# Minibinder design against a DUF1292 domain protein

The target was a DUF1292 domain-containing protein from Eubacteriales, possibly a single domain of it. The site spanned helical surfaces rich in nonpolar and aromatic side chains, a short strand and the neighbouring loops.

Target sequence: MSYKILYEDNTEIAEYEAVNKGYRNDVIVIIDNRKYKLYITDMIRLHQDFDSEIDDYGIYQNEPNTIIVKEVSKHEIDKTINYLIKEGFFDKLGCSV

Starting minibinder, 90 residues: DDDDDEDSRYSKKEKAEFADFLERALAAAERAKKNQGPAVVQRFKKLLLLALLQIADLDFDDLGFDDLDDEELDKKLKEALDSVRELAAQ

Co-folded model of the target and the binder:
């Protein structure tokens, strides 16, 4: 089945900023009319955020739909989401209605 | 080292740093099972496994996430972490 990736801000400036910040939260994946709002992070940003919260909760819980990519670019996001869809990752997530 | 010869996406130093972070994250996930809820912990562990695969430059298709129970997920996480550490320690 096909899927579609939507960006609320699809400009090159938005992508440049997301790559530099290591994070973006305006990505929506549509699979069979199911919509998933995703929080995209690279490993550096995830590491920084996790260290700040590890002692409070024992685990990082910022967002349950966090997707980790090598770089927060459209290319790496598409590559990772395509893989996750093929592996059924989204079937096990709570569907965002 | 990680020169022009290979398209490794992460250097040995980066792999070592991420492996240490991910090991801490896995330990935190084990502690959290008692307090959090297994579905949240399972999703977090799957995210960590995906990160380990990208760090180790392994094929994503080898894992088959769709049928992993908790014990298999923990086993694959340990195996992937060990692989990243071996690559980082060369």
């Amino acid at each position: 089945m096909s899927y579609k990736i939507l960006y609320e801000d699809n400009t090159e400036i938005a992508e440049y900023e997301a790559v530099n910040k290591g994070y973006r939260n305006d990505v929506i994946v549509i699979i069979d009319n199911r919509k998933y709002k995703l929080y995209i992070t690279d490993m550096i940003r995830l590491h920084q955020d996790f260290d700040s919260e590890i002692d409070d909760y024992g685990i990082y819980q910022n967002e349950p739909n966090t997707i980790i990519v090598k770089e927060v670019s459209k290319h790496e996001i598409d590559k990772t989401i395509n893989y996750l869809i093929k592996e059924g990752f989204f079937d096990k997530l709570g569907c965002s209605v | 080292d990680d020169d022009d010869d290979e398209d490794s996406r992460y250097s040995k130093k980066e792999k070592a740093e991420f492996a240490d972070f991910l090991e801490r994250a896995l330990a935190a996930a084990e502690r959290a099972k008692k307090n959090q809820g297994p579905a949240v912990v399972q999703r977090f562990k799957k995210l960590l496994l995906l990160a380990l695969l990208q760090i180790a430059d392994l094929d994503f298709d080898d894992l088959g996430f769709d049928d992993l129970d908790d014990e298999e997920l923990d086993k694959k996480l340990k195996e992937a972490l060990d692989s990243v550490r071996e690559l980082a320690a060369q």

All structures and binding effects here were computed rather than measured, and they may be mistaken. Each candidate was made from, and compared with, the reference, meaning the best design up to that point.

## The binder's helices and the target's strand

The first candidate was p.Ala25Lys + p.Leu50Lys + p.Gln54Leu. Binder Ala25 had rested on target Phe50, Leu50 had lain against target Tyr83 and Leu84, and Gln54 had hydrogen-bonded to target Thr80. Predicted binding was weaker, and no reliable pose emerged. Placing charges on nonpolar surfaces while removing a hydrogen bond may have been costly, but the three effects could not be separated.

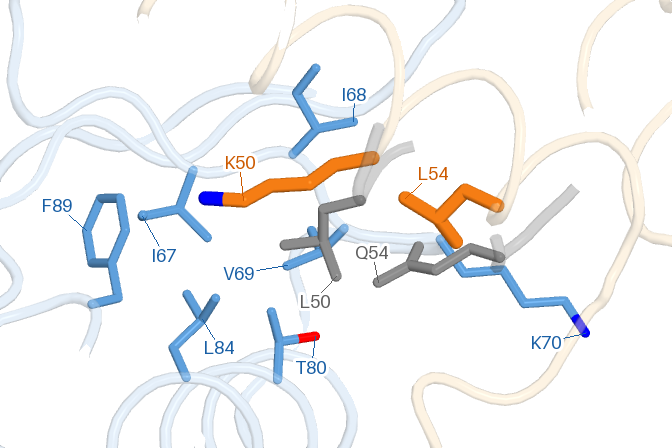
Binder p.Gln54Leu and p.Leu50Lys, with old side chains gray, new ones orange and target residues, including Ile68, Thr80 and Leu84, blue. These views use one predicted model apiece and draw its polar contacts as dashes; a bond that most other predictions lack is treated as absent in the text.

In p.Lys46Ile + p.Leu50Lys + p.Leu68Glu, only Leu50 had made steady contacts, with target Tyr83 and Leu84. Predicted binding was essentially unchanged, and the reference stayed. The binder shifted, with its Lys50 lying on target Phe89 and hydrogen-bonding to the backbone of target Pro64. Lysine could thus be accommodated here, apparently by finding a polar partner.

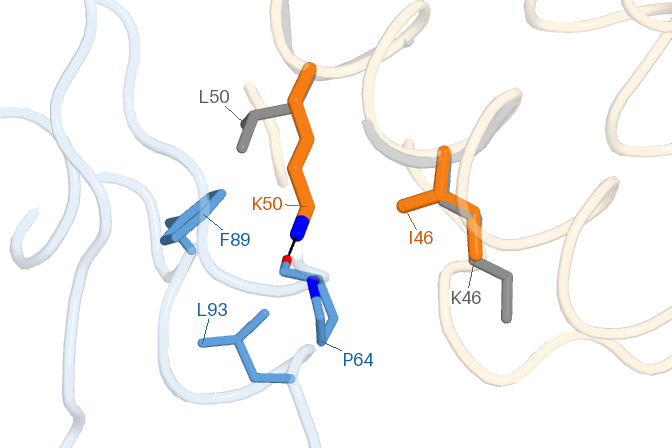
Binder p.Leu50Lys and p.Lys46Ile near target Pro64, Phe89 and Leu93, with the old binder laid onto the new pose.

Next came p.Tyr10Arg + p.Leu47Phe + p.Gln54Arg. Binder Tyr10 had touched target Lys70, Leu47 had sat among target Thr66, Ile68 and Phe89, and Gln54 had bonded to target Thr80. The set was predicted to impair binding, and the pose became uncertain. Arginines near target lysines might have been repelled, or phenylalanine might have crowded the strand.

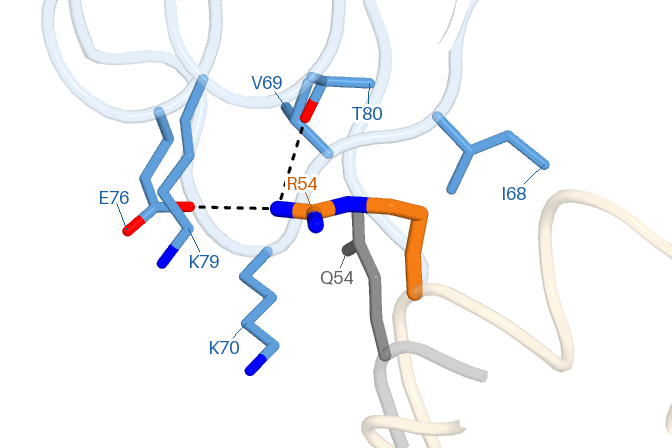
Binder p.Gln54Arg beside target Lys70, Glu76, Lys79 and Thr80.

The single mutation p.Arg43Leu replaced an arginine that had leaned on target Leu93. It was predicted to improve binding and became the reference. The leucine contacted target Pro64, Phe89, Lys92 and Leu93. A nonpolar side chain probably suited this largely hydrophobic patch better than a positive charge next to a lysine.

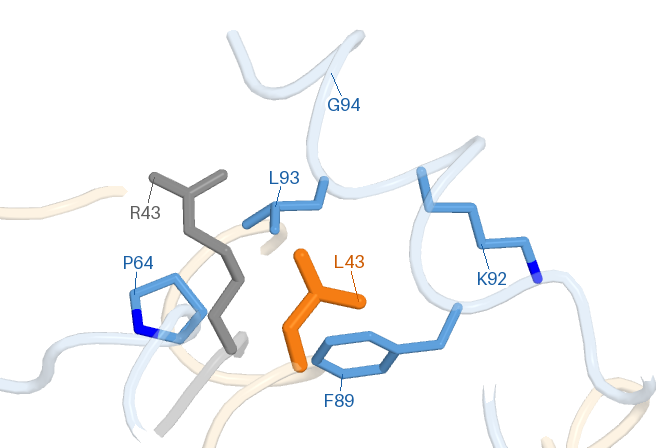
Binder p.Arg43Leu among target Pro64, Phe89, Lys92 and Leu93.

With p.Leu48Ile, the residue exchanged had only grazed target Leu46 and Ile68. The swap was predicted to be harmless but brought no gain, and it was set aside. Isoleucine made no lasting target contact, consistent with a peripheral position.

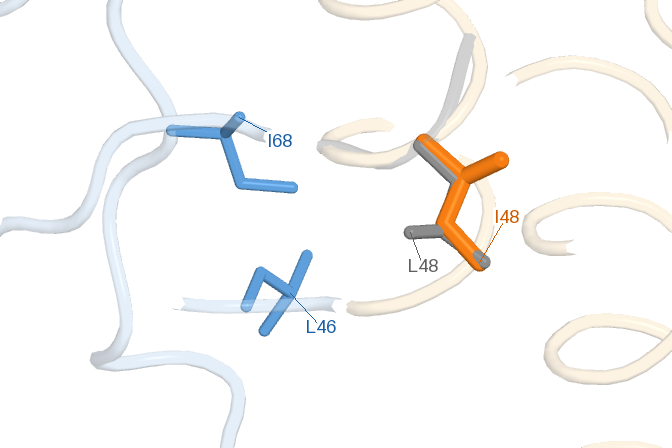
Binder p.Leu48Ile near target Leu46 and Ile68.

## The binder's loops and the neighbouring helical contacts

Candidate p.Phe18Leu + p.Asp66Gly altered a ring that had covered target Met43 and Ile44, and an aspartate close to target Glu87. Predicted binding was improved, and both mutations were carried forward. Binder Leu18 still touched target Met43, while Gly66 only brushed the target. Relief of repulsion between two acids was a plausible cause, although neither mutation was tried alone.

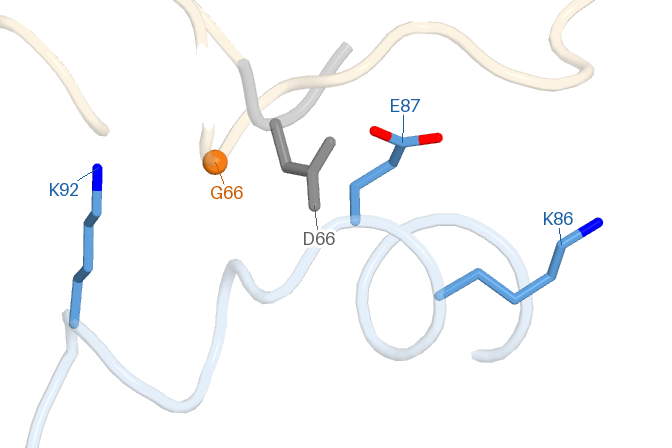
Binder p.Asp66Gly near target Lys86, Glu87 and Lys92.

Before p.Tyr10Gln + p.Ala25Met + p.Gly64Asp, contacts at these positions had been faint: binder Tyr10 with target Met43 and Lys70, Ala25 with target Phe50, and Gly64 with target Glu87. This combination was expected to reduce affinity. Methionine reached target Leu46, Phe50 and Tyr60, but the aspartate brought negative charge back toward target Glu87. Binder Arg9 also lost its hold on target Lys70 and Glu71, and these costs may have outweighed the added packing.

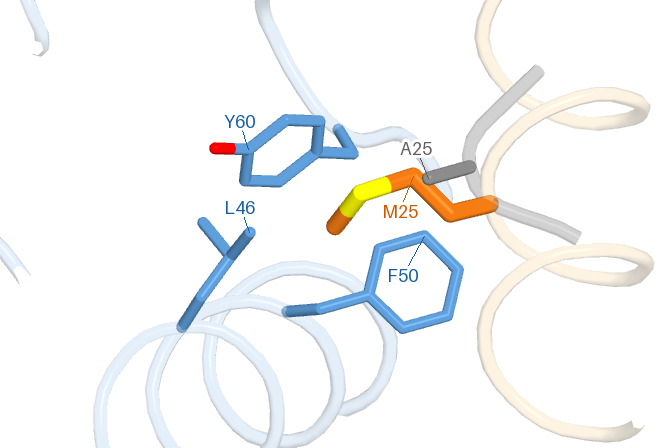
Binder p.Ala25Met against target Leu46, Phe50 and Tyr60.

In p.Leu47Gln + p.Asp61Gln + p.Leu63Ile, the first leucine had nestled against target Ile67, Leu84 and Phe89, while the two loop residues had skimmed target Tyr83 and Glu87, respectively. Predicted binding was stronger, making this the reference. Binder Gln47 hydrogen-bonded to the backbone of target Thr66 and Ile68 while keeping nonpolar contacts, and the backbone of binder Ile63 bonded to target Tyr83. An amide can satisfy exposed backbone groups along a strand, which may have helped, as may the removal of another loop acid.

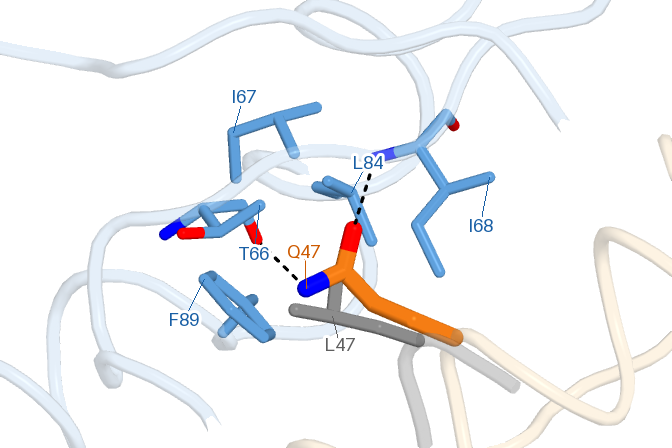
Binder p.Leu47Gln with target Thr66, Ile67, Ile68, Leu84 and Phe89.

The mutation p.Phe60Tyr added a hydroxyl to a ring that had lain on target Lys79 and Tyr83. Predicted binding stayed about level, so the reference stood. Tyrosine kept both contacts and gained a backbone hydrogen bond to target Tyr83, suggesting that the two rings did much the same job.

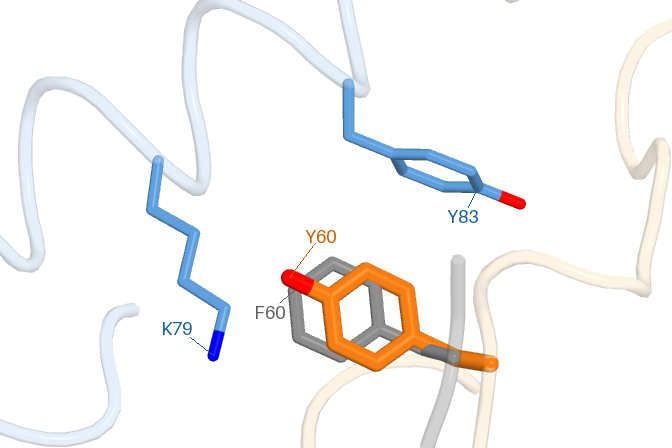
Binder p.Phe60Tyr beside target Lys79 and Tyr83.

## The target's Met43 to Asp51 helix and the opposite rim

Candidate p.Glu17Val + p.Ala25Tyr + p.Leu48Met changed the alanine on target Phe50 and two residues that had lightly touched target His47 and Ile68. It was predicted to be harmful. Binder Tyr25 spread over target Leu46, Phe50, Tyr60 and Asn62, but binder Gln36, Phe44 and Gln47 each lost a contact. The large ring may have displaced its neighbours' interactions.

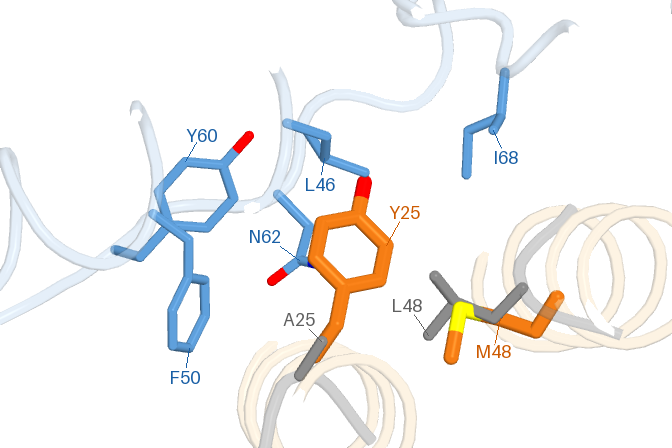
Binder p.Ala25Tyr and p.Leu48Met with target Leu46, Phe50, Tyr60, Asn62 and Ile68.

For p.Phe21Met + p.Ala28Val + p.Phe44Tyr, binder Phe21 had covered target Leu46, His47 and Phe50, Ala28 had met target Phe50, and Phe44 had rested on target Tyr60 and Asn62. Predicted binding was sharply reduced. Methionine and valine kept the same partners, while binder Tyr44 lost target Tyr60 and Gln47 lost target Ile68. These modest changes did not readily explain so large a drop, though methionine may have fitted less snugly than a flat ring.

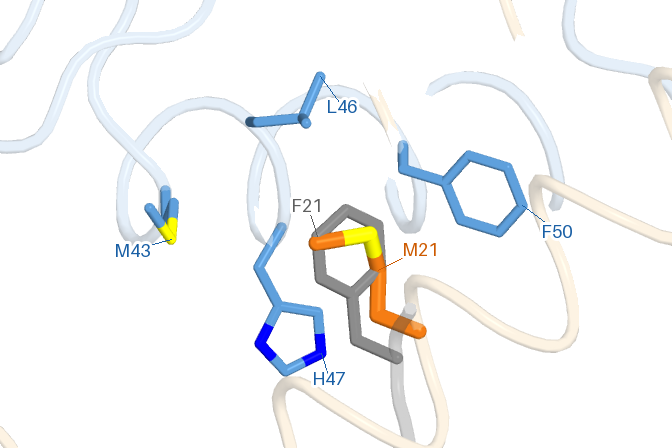
Binder p.Phe21Met against target Met43, Leu46, His47 and Phe50.

The set p.Leu18Tyr + p.Leu43Glu + p.Ala51Leu involved binder Leu18 on target Met43 and Ile44, Leu43 on target Phe89, Lys92 and Leu93, and Ala51 on target Met43. It was expected to reduce affinity greatly. The pose moved, glutamate hardly reached its patch, and binder Arg9 lost its polar bonds. Charge at binder position 43 again looked unsuitable, and the two larger residues near target Met43 may have added crowding.

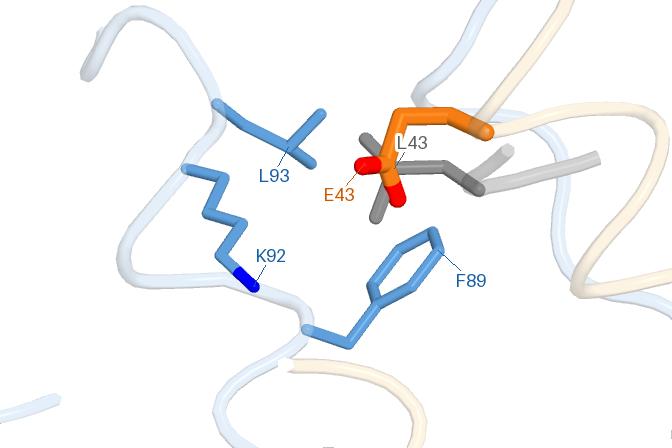
Binder p.Leu43Glu near target Phe89, Lys92 and Leu93.

Two rings changed in p.Phe21Leu + p.Phe60Trp, one from target Leu46, His47 and Phe50, the other from target Lys79 and Tyr83. Predicted binding was much weaker. Binder Leu21 no longer reached target Leu46, and nearby contacts along the same binder helix disappeared. Tryptophan traded target Lys79 for Thr80. Either replacement could have spoiled a close fit.

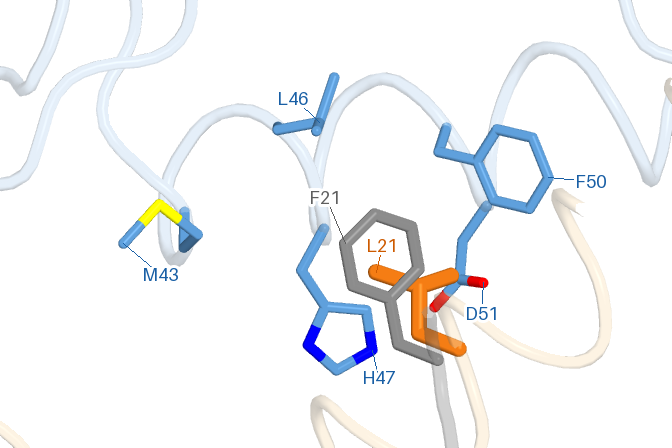
Binder p.Phe21Leu with target Met43, Leu46, His47, Phe50 and Asp51.

In p.Leu48Ile + p.Phe60Tyr + p.Gly64Pro, binder Leu48 had grazed target Ile68, Phe60 had lain on target Lys79 and Tyr83, and Gly64 had brushed target Tyr83 and Glu87. The trio was predicted to be helpful and was adopted. Contacts changed little and offered no explanation. Since the first two mutations had each been neutral alone, proline may have stiffened the loop in a useful shape, or the three may have acted together.

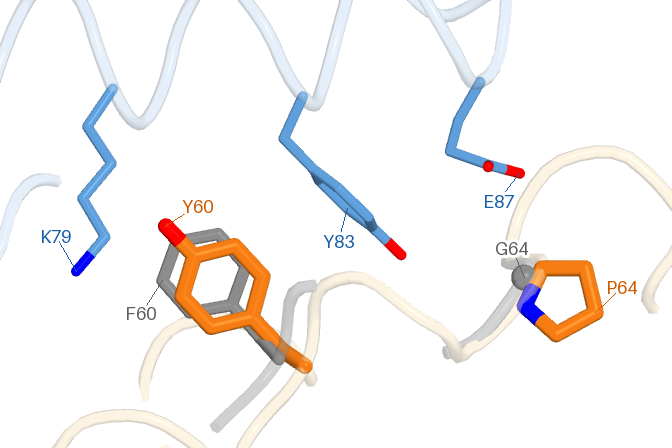
Binder p.Phe60Tyr and p.Gly64Pro near target Lys79, Tyr83 and Glu87.

Candidate p.Phe21Ile + p.Tyr60Glu replaced the rings on target Leu46, His47 and Phe50 and on target Lys79 and Tyr83. It was predicted to impair binding severely, leaving no dependable pose. Losing aromatic packing at both places was a likely reason.

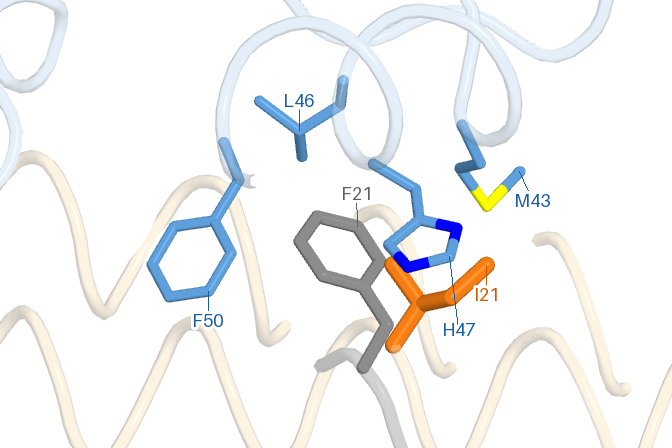
Binder p.Phe21Ile beside target Met43, Leu46, His47 and Phe50.

## The binder's first helix and its flanking contacts

The loop mutation p.Ser11Thr concerned a residue with no persistent target contact. Predicted binding was unchanged, and serine was retained. Threonine also stayed clear of the target, so its extra methyl presumably had nothing to engage.

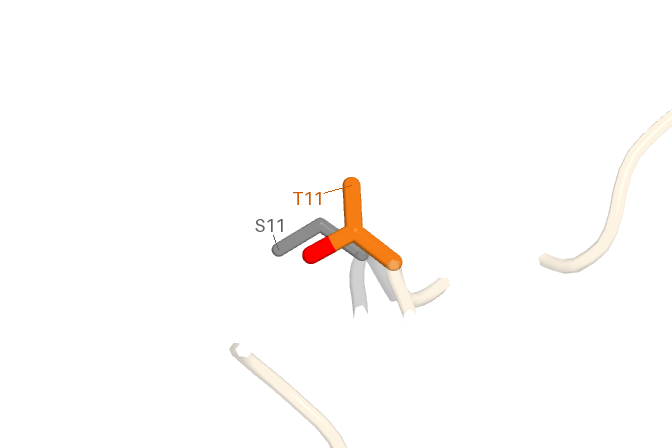
Binder p.Ser11Thr, with no target residue near enough to draw.

Ahead of p.Arg9Gln + p.Tyr10Glu + p.Arg24Tyr, binder Arg9 had bonded to the backbone of target Lys70 and paired with target Glu71. Binder Tyr10 had skimmed target Met43 and Lys70, and Arg24 had lain on target Phe50 while pairing with target Asp51. Predicted binding fell steeply. Both new loop residues lacked steady contacts, and binder Tyr24 kept only target Phe50. The loss of two salt bridges probably mattered.

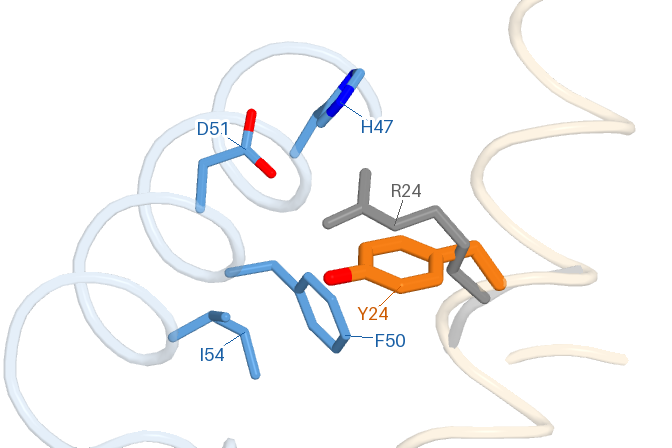
Binder p.Arg24Tyr near target His47, Phe50, Asp51 and Ile54.

With p.Phe21Trp + p.Arg24Met + p.Tyr60Ile, the positions changed were the ring on target Leu46, His47 and Phe50, the arginine paired with target Asp51, and the ring on target Lys79 and Tyr83. The result was predicted to be very harmful. Tryptophan kept the same partners, but methionine disengaged and isoleucine lost target Lys79. The missing salt bridge and altered ring packing could both have contributed.

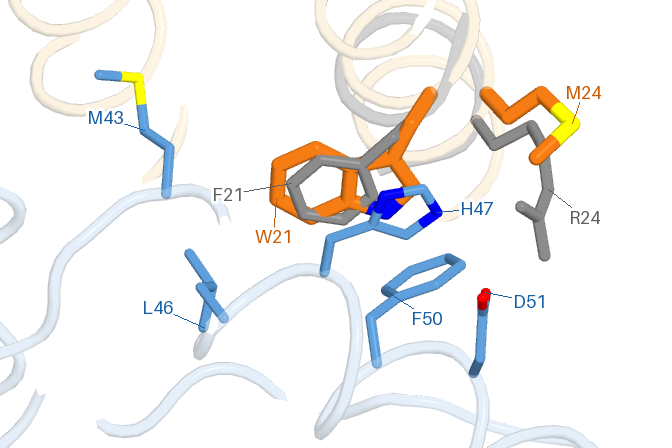
Binder p.Phe21Trp and p.Arg24Met with target Leu46, His47, Phe50 and Asp51.

In p.Ala28Ser + p.Phe65Leu, the alanine had touched target Phe50, and the phenylalanine had rested on target Tyr83 and Glu87, its backbone bonding to the latter. The pair was expected to enhance affinity and was kept. Leucine preserved those contacts, while serine stayed on target Phe50 and added a hydrogen bond to the backbone of target Tyr60. That bond, gained with little extra bulk, may explain the benefit, though the mutations were not separated.

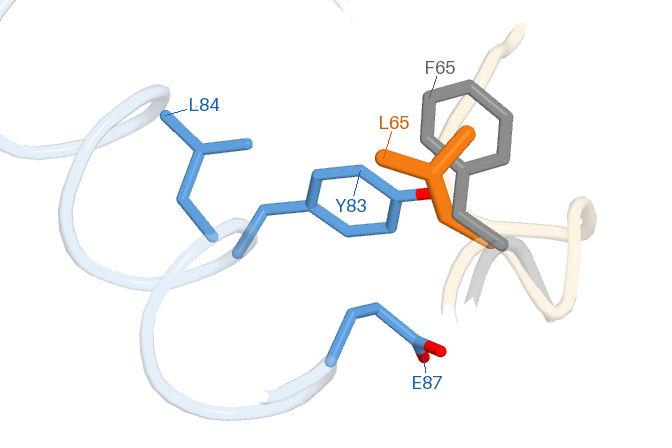
Binder p.Phe65Leu against target Tyr83, Leu84 and Glu87.

## What the target wanted

That candidate was the best overall, with a confidently modelled interface and predicted binding far stronger than at the start.

Final sequence: DDDDDEDSRYSKKEKAELADFLERALASAERAKKNQGPAVVQLFKKQILLALLQIADLDYQDIPLGDLDDEELDKKLKEALDSVRELAAQ

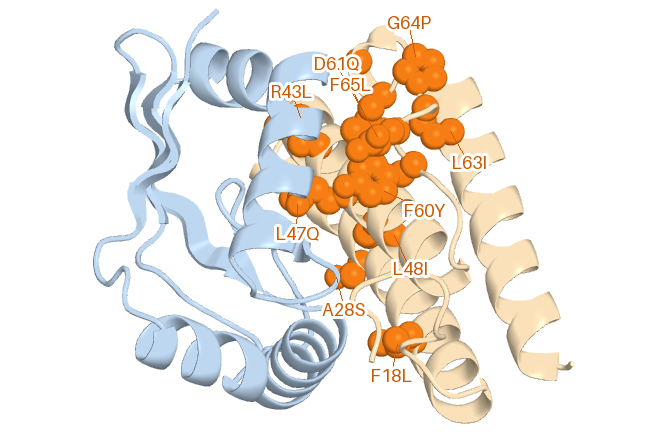
The final complex, with the target pale blue, the binder pale orange and side chains that differ from the start shown as orange spheres.

The predictions favored leucine at binder position 43, against target Phe89, Lys92 and Leu93, the only gain traced to a single mutation. They also favored keeping binder Phe21 on target Leu46, His47 and Phe50. Every candidate that replaced it fared far worse, although all carried other mutations. At binder position 60, phenylalanine or tyrosine suited target Lys79 and Tyr83.

The favored polar residues had specific partners: binder Arg9 with target Glu71, Arg24 with target Asp51, Gln47 with the target's strand backbone, and Ser28 with the backbone of target Tyr60. Near target Tyr83 and Glu87, the better designs carried an uncharged stretch of binder Gln61, Ile63, Pro64, Leu65 and Gly66. These preferences came from combined mutations and were therefore less certain.

The predictions argued against charge at binder position 43, acids near target Glu87 and loss of the two salt bridges. More tentatively, they disfavored enlarging binder Ala25 or replacing binder Tyr10 or Gln54. Conservative swaps at binder positions 11 and 48 made little difference alone.